# A Minibinder on the Surface of TusA

The binder covers a patch of the archaeal sulfurtransferase TusA where a cysteine-bearing loop runs into a helix. Proline, leucine and phenylalanine side chains form a hydrophobic surface, bordered by lysines and a tryptophan from another helix.

Target sequence: MEHINLIGKVCPFVLFYTKKKLETVPSGEKLEVIIDDPTGKETISGWCRTHHHEVLEISESEGRIKVIIKKH

Starting minibinder, with 77 residues in three helices and their loops: SNEARRAERILRRLWPHIQRSVRRVVRDMAAAGVPLDERSLARGSIAVLGRAFRYAPVPRREQEDFVDTVVEMVAMQ

Predicted complex (target, then binder):
């Protein structure tokens, strides 16, 4: 499973870097995204929905948000 | 890379201005009866984003993706 740490990033960089990293992820594989921007989970989820990537998990602990995406 | 981090800092400082300018483009297009599809929004916003790239150049092959991201973010709000 690939991962990207975006702690400290805000709009529009959270989504921009998630999209760029996901380009390198093979179809059917997973990407773990770590963020601390509270709006980022909804932004990533909304984008994934319209681009047919599946959000497998959203979890939050101690100000960190983890989003796991399965690349379509 | 060091250039990418510098570009992020500059664009982050410009982000409120970018948001306001893109929202104004959307408002003006709606008032003029111009369709608000993705292509029209990107075209209407390119002048604002082109100026931002002068101060914080994003590599050319990534600029279209960045424009799409900005338009998507503004449309979602």

All structures and binding outcomes here are computed, with no experiment behind them. Each trial alters the working design, the best binder so far.

## Helices 1 and 3 against the hydrophobic patch

The first trial swaps glutamate 8 to alanine. In helix 1, Glu8 forms a salt bridge with target Lys9, a hydrogen bond with Tyr17 and a packing contact with Phe13. The variant is predicted to behave as a poorer binder. It cannot be placed confidently, perhaps because alanine supplies neither polar link.

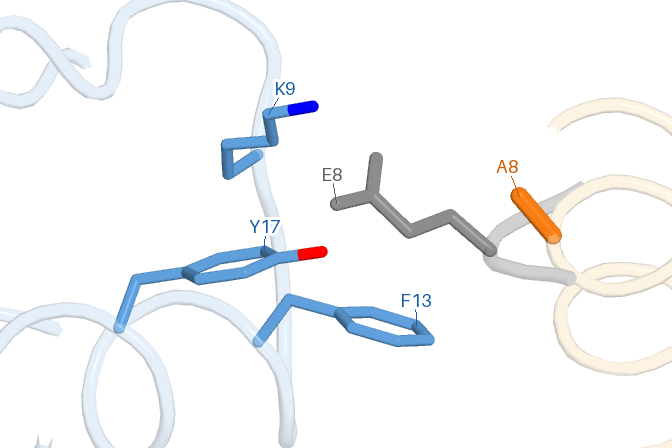
Glutamate 8 (gray) to alanine (orange), overlaid on the earlier pose, with target Lys9, Phe13 and Tyr17 (blue). In every panel, a dashed line is a polar contact in that particular model; the discussion ignores those that don't recur across predictions.

The next trial pairs tryptophan 15 to methionine with valine 70 to histidine. Trp15, in helix 1, rests against target Cys11 and Pro12; Val70, in helix 3, has no lasting target contact. In predicted binding, this is a large step backward. No reliable pose emerges, and the two effects cannot be separated.

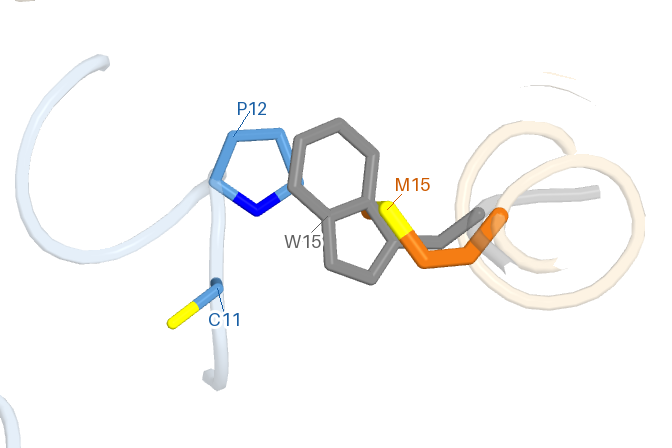
Tryptophan 15 to methionine, overlaid on the earlier pose, with target Cys11 and Pro12.

Threonine 69 to tryptophan alters a helix 3 residue that lies against target Leu15 and Phe16 and hydrogen-bonds to Lys19. The computed effect is strongly unfavorable. The pose becomes uncertain, plausibly because an indole ring overfills the space that threonine occupies.

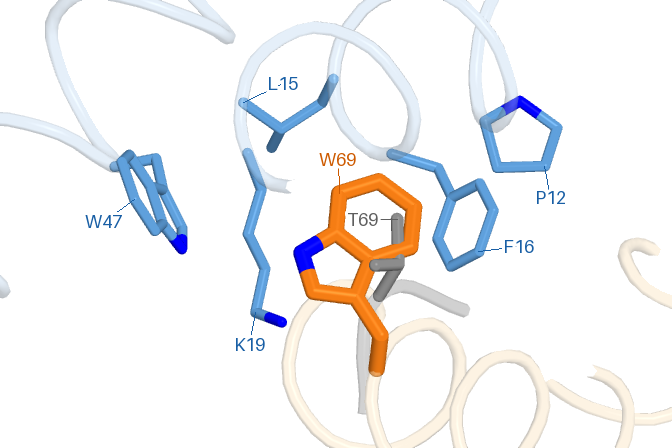
Threonine 69 to tryptophan, with target Pro12, Leu15, Phe16, Lys19 and Trp47.

Tryptophan 15 to histidine revisits the contact with target Cys11 and Pro12. As a consequence, predicted binding worsens sharply. No dependable pose remains, suggesting that this design relies on tryptophan's broad hydrophobic face.

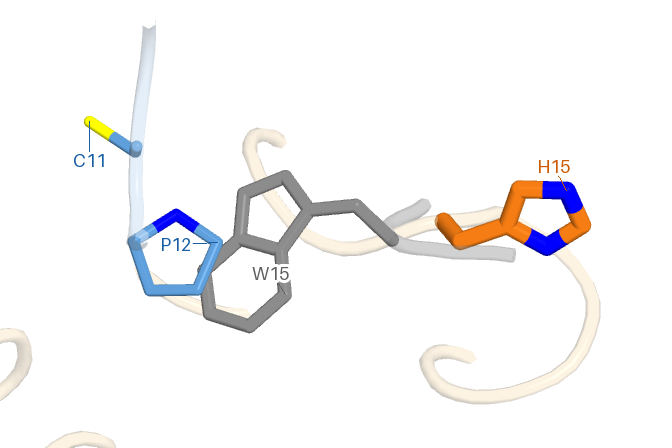
Tryptophan 15 to histidine, overlaid on the earlier pose, with target Cys11 and Pro12.

Glutamate 8 to aspartate comes with phenylalanine 66 to methionine. Glu8 reaches target Lys9, Phe13 and Tyr17, while Phe66 of helix 3 meets target Pro12, Phe13 and Phe16. The variant is modelled as a weaker binder. Its placement is unresolved; shorter reach, lost aromatic packing or both could be responsible.

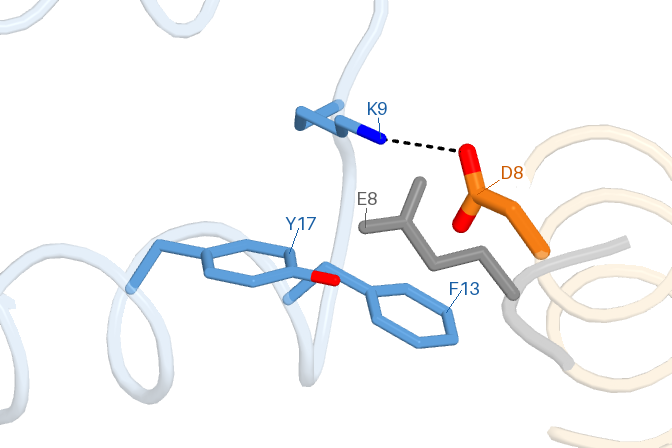
Glutamate 8 to aspartate, with target Lys9, Phe13 and Tyr17.

Glutamate 62 to lysine reverses the charge of a helix 3 residue that grazes target Phe16. For predicted binding, this is neither a clear gain nor a loss, and Glu62 stays. Lys62 lies more fully against that ring, and the sign of the charge seems to matter little here.

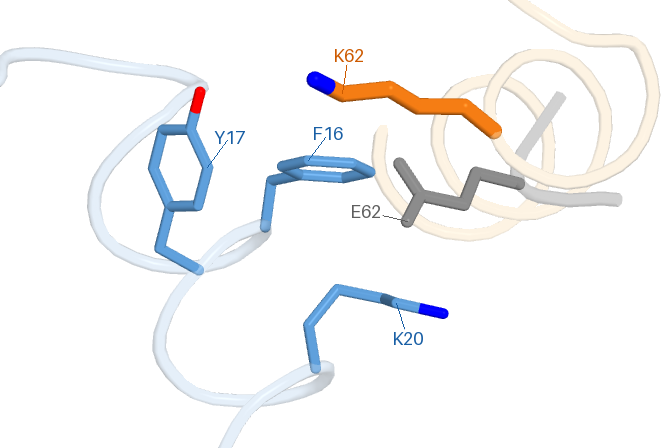
Glutamate 62 to lysine, with target Phe16, Tyr17 and Lys20.

Aspartate 65 to tyrosine and glutamate 72 to isoleucine replace two helix 3 acids. Asp65 contacts target Phe16 and pairs with Lys20, near the like-charged Glu23; the binder's Glu72 pairs with target Lys19 and hydrogen-bonds to Trp47. The expected effect on binding is highly unfavorable. The binder has no convincing placement, possibly because neither salt bridge can form.

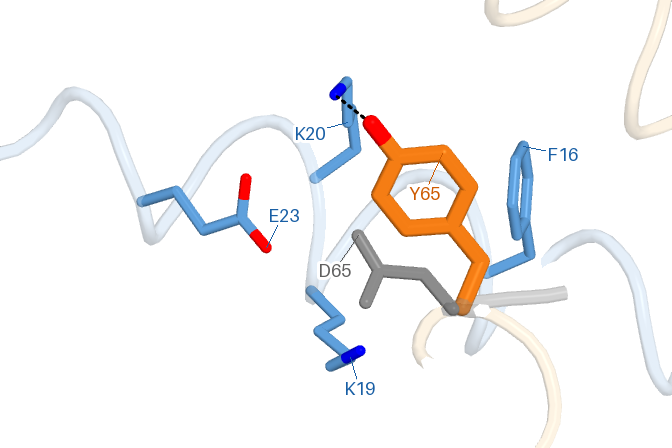
Aspartate 65 to tyrosine, with target Phe16, Lys19, Lys20 and Glu23.

## The far end of helix 1 and the start of helix 3

Aspartate 28 to glutamate adds one methylene to a helix 1 residue with no regular target contact. Predicted binding improves greatly, and this variant replaces the starting sequence as the working design. Glu28 makes no regular contact either, but the interface rearranges. In helix 2, Ala52 now meets target Pro12 and Phe13, and the binder's Tyr55 meets target Val10. Meanwhile, Glu8 loses its salt bridge to target Lys9, its hydrogen bond to Tyr17 and its packing against Phe13. The new hydrophobic contacts may underlie the gain, though how the swap produces them is unexplained.

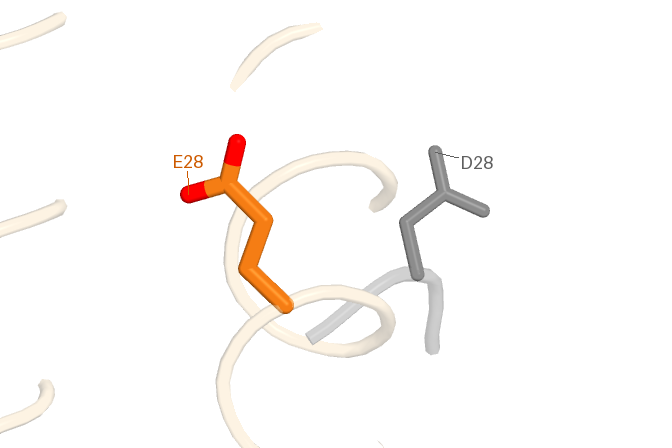
Aspartate 28 to glutamate, with the old binder overlaid on the new pose and no target residue close enough to draw.

Glutamate 62 to leucine changes a residue that now rests on target Phe16. The variant is predicted to be a much poorer binder. Leu62 only brushes target Phe16 and Lys20, the newly gained helix 2 contacts vanish, and Glu8 recovers its former links. This reversion probably explains more than the local change does.

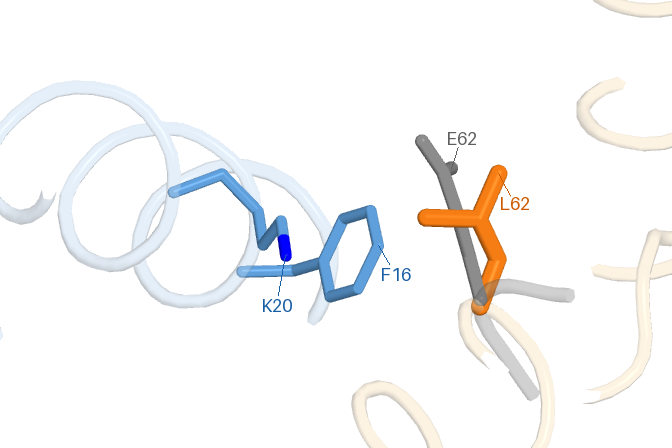
Glutamate 62 to leucine, with target Phe16 and Lys20.

## Around the target's Pro12 and Phe13

Alanine 52 to serine adds a hydroxyl where helix 2 touches target Pro12 and Phe13. In terms of modelled binding, it is a major setback. No pose is well supported; a polar group probably sits badly against these nonpolar rings.

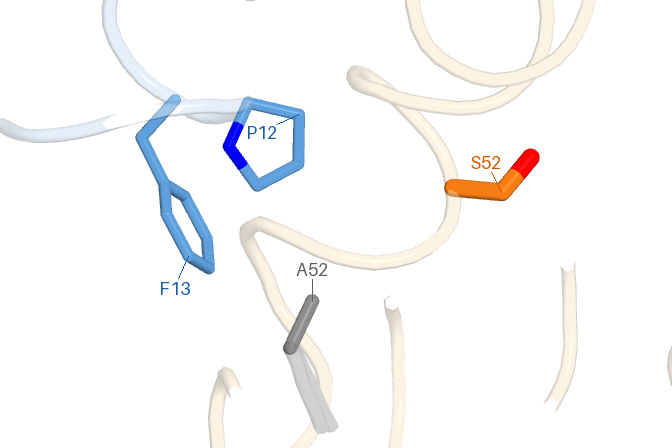
Alanine 52 to serine, overlaid on the earlier pose, with target Pro12 and Phe13.

Phenylalanine 66 to serine replaces the ring lying among target Pro12, Phe13 and Phe16. The predicted effect is severely unfavorable. The pose is uncertain, as might follow from leaving a hollow in the hydrophobic center.

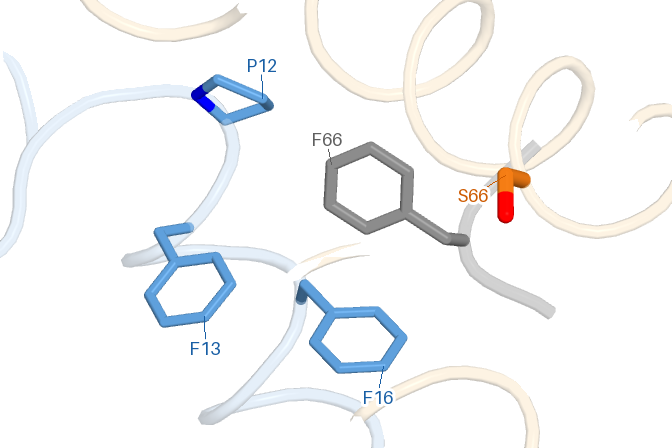
Phenylalanine 66 to serine, with target Pro12, Phe13 and Phe16.

Alanine 52 to valine accompanies glutamate 72 to asparagine. Ala52 touches target Pro12 and Phe13, while Glu72 engages target Lys19, Trp47 and now His51. Computed binding worsens. The pose shifts: Val52 loses steady contact, Asn72 merely leans on target Trp47, and the binder's Tyr55 and Ala56 lose their packing as Glu8 regains its old links. Added bulk and the missing charge may both contribute.

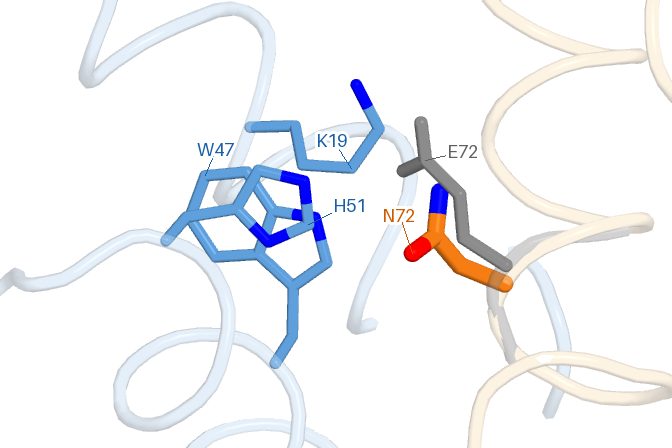
Glutamate 72 to asparagine, with target Lys19, Trp47 and His51.

Glutamate 62 to phenylalanine is combined with phenylalanine 66 to tryptophan. Both original residues contact target Phe16, and Phe66 also meets target Pro12 and Phe13. The variant is expected to be a badly compromised binder. It cannot be positioned reliably, perhaps because two larger side chains a helical turn apart crowd the site.

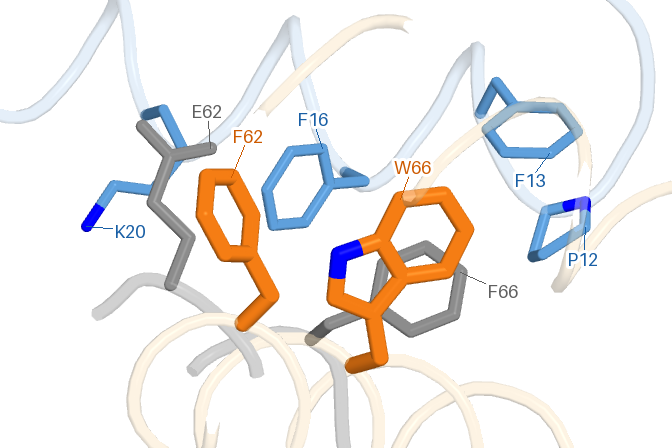
Phenylalanine 66 to tryptophan and glutamate 62 to phenylalanine, with target Pro12, Phe13, Phe16 and Lys20.

Arginine 12 to lysine alters a helix 1 residue that initially touched target Val10 but now has no steady partner. In predicted binding, the variant is about level with the working design, which keeps Arg12. Lys12 preserves the charge and likewise makes no steady contact, which probably explains the tolerance.

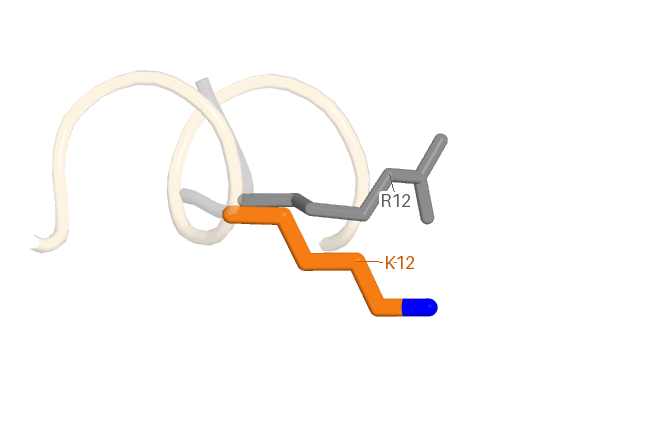
Arginine 12 to lysine, with no target residue close enough to draw.

Alanine 52 to leucine enlarges the side chain facing target Pro12 and Phe13. The modelled effect is strongly unfavorable. Leu52 retains only the proline contact, Tyr55 leaves target Val10 and Phe13, and Glu72 leaves target His51. Together with the serine and valine variants, this suggests that position 52 must be both small and nonpolar.

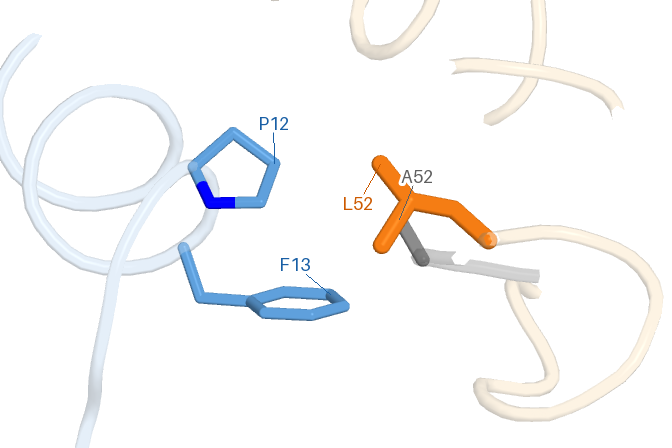
Alanine 52 to leucine, with target Pro12 and Phe13.

## The rim of the interface

Glutamate 72 to aspartate shortens the acid that reaches target Lys19, Trp47 and His51. Predicted binding falls steeply. Asp72 keeps the salt bridge and hydrogen bond but packs against target Trp47 instead of His51, and the binder's Thr69 loses its packing with target Lys19. Reach appears to matter as well as charge, though these modest changes hardly explain so large a loss.

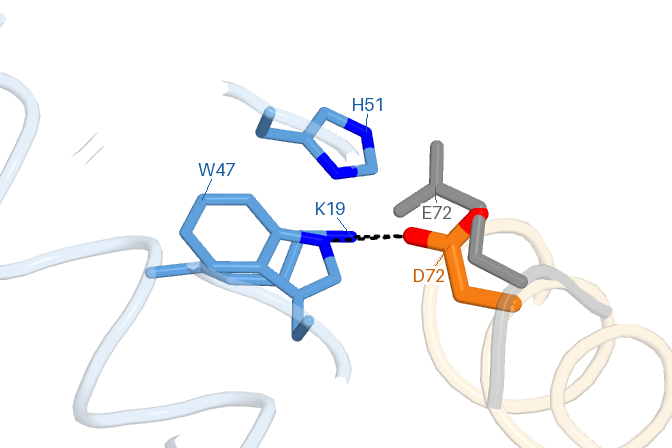
Glutamate 72 to aspartate, with target Lys19, Trp47 and His51.

Tryptophan 15 to tyrosine and methionine 29 to tryptophan change two helix 1 residues, neither in steady contact with TusA in the working design. The variant is predicted to behave as an improved binder, and both swaps are carried forward. Tyr15 gains no steady contact, Trp29 just grazes target Thr50, and Glu72 loses its contact with target His51. These contacts do not explain the gain, and neither swap can be credited alone.

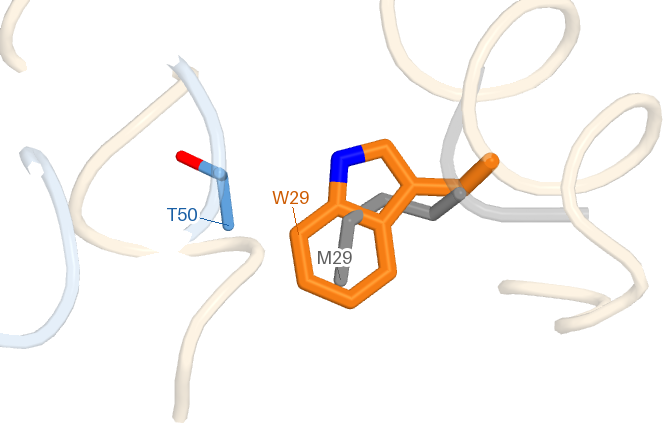
Methionine 29 to tryptophan, with target Thr50.

Aspartate 65 to tryptophan replaces the acid paired with target Lys20. For computed binding, this is a large step backward. Trp65 spreads across target Phe16, Lys19, Lys20 and Glu23, and the binder's Glu62 takes up a salt bridge with target Lys20. Apparently neither compensates for losing a compact acid at this charged edge, a reading consistent with the earlier tyrosine variant.

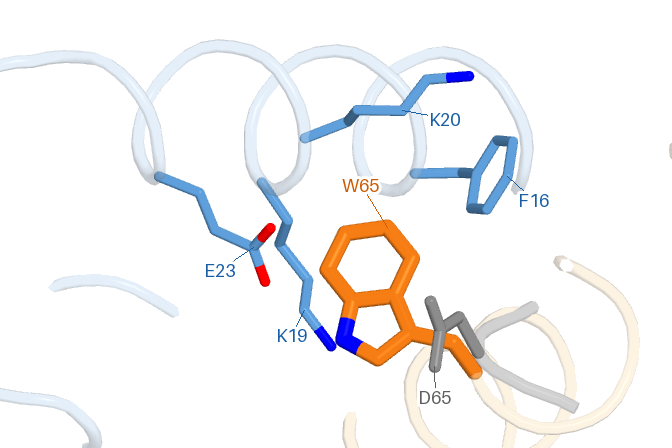
Aspartate 65 to tryptophan, with target Phe16, Lys19, Lys20 and Glu23.

## The interface as a whole

The best design carries aspartate 28 to glutamate, tryptophan 15 to tyrosine and methionine 29 to tryptophan. It is predicted to bind far better than the start, with a confidently modelled interface.

Final sequence: SNEARRAERILRRLYPHIQRSVRRVVREWAAAGVPLDERSLARGSIAVLGRAFRYAPVPRREQEDFVDTVVEMVAMQ

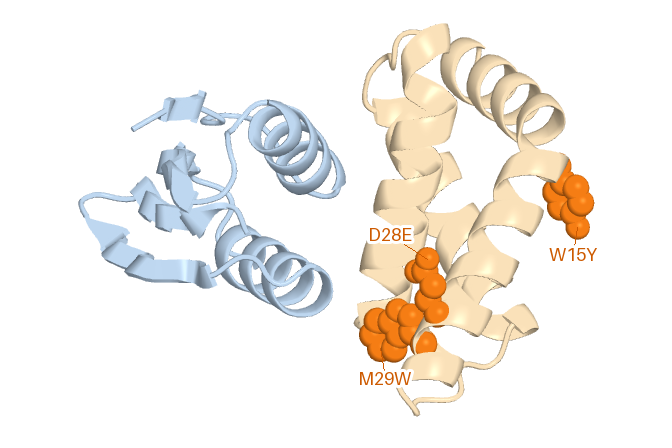
The final complex, with TusA pale blue, the binder pale orange and side chains that differ from the start as orange spheres.

The predictions favor close hydrophobic packing around TusA's Pro12, Phe13 and Phe16. The binder supplies a small, nonpolar alanine at 52 and a phenylalanine at 66, surrounded by Val48, Tyr55, Ala56, Val58 and Val70. Its Met73 and Met76 extend the cover toward target Thr43, Gly46 and Trp47. At the rim, the models favor aspartate at 65 for target Lys20, a compact, hydrogen-bonding threonine at 69 for target Lys19, and glutamate's full reach at 72 for target Lys19 and Trp47.

They disfavor polarity or bulk at 52, serine at 66, leucine at 62 and tryptophan at 65 or 69. The favored changes, Glu28 and the pair Tyr15 and Trp29, make little direct contact, so the predictions support preserving the central side chains while exploring positions beyond them.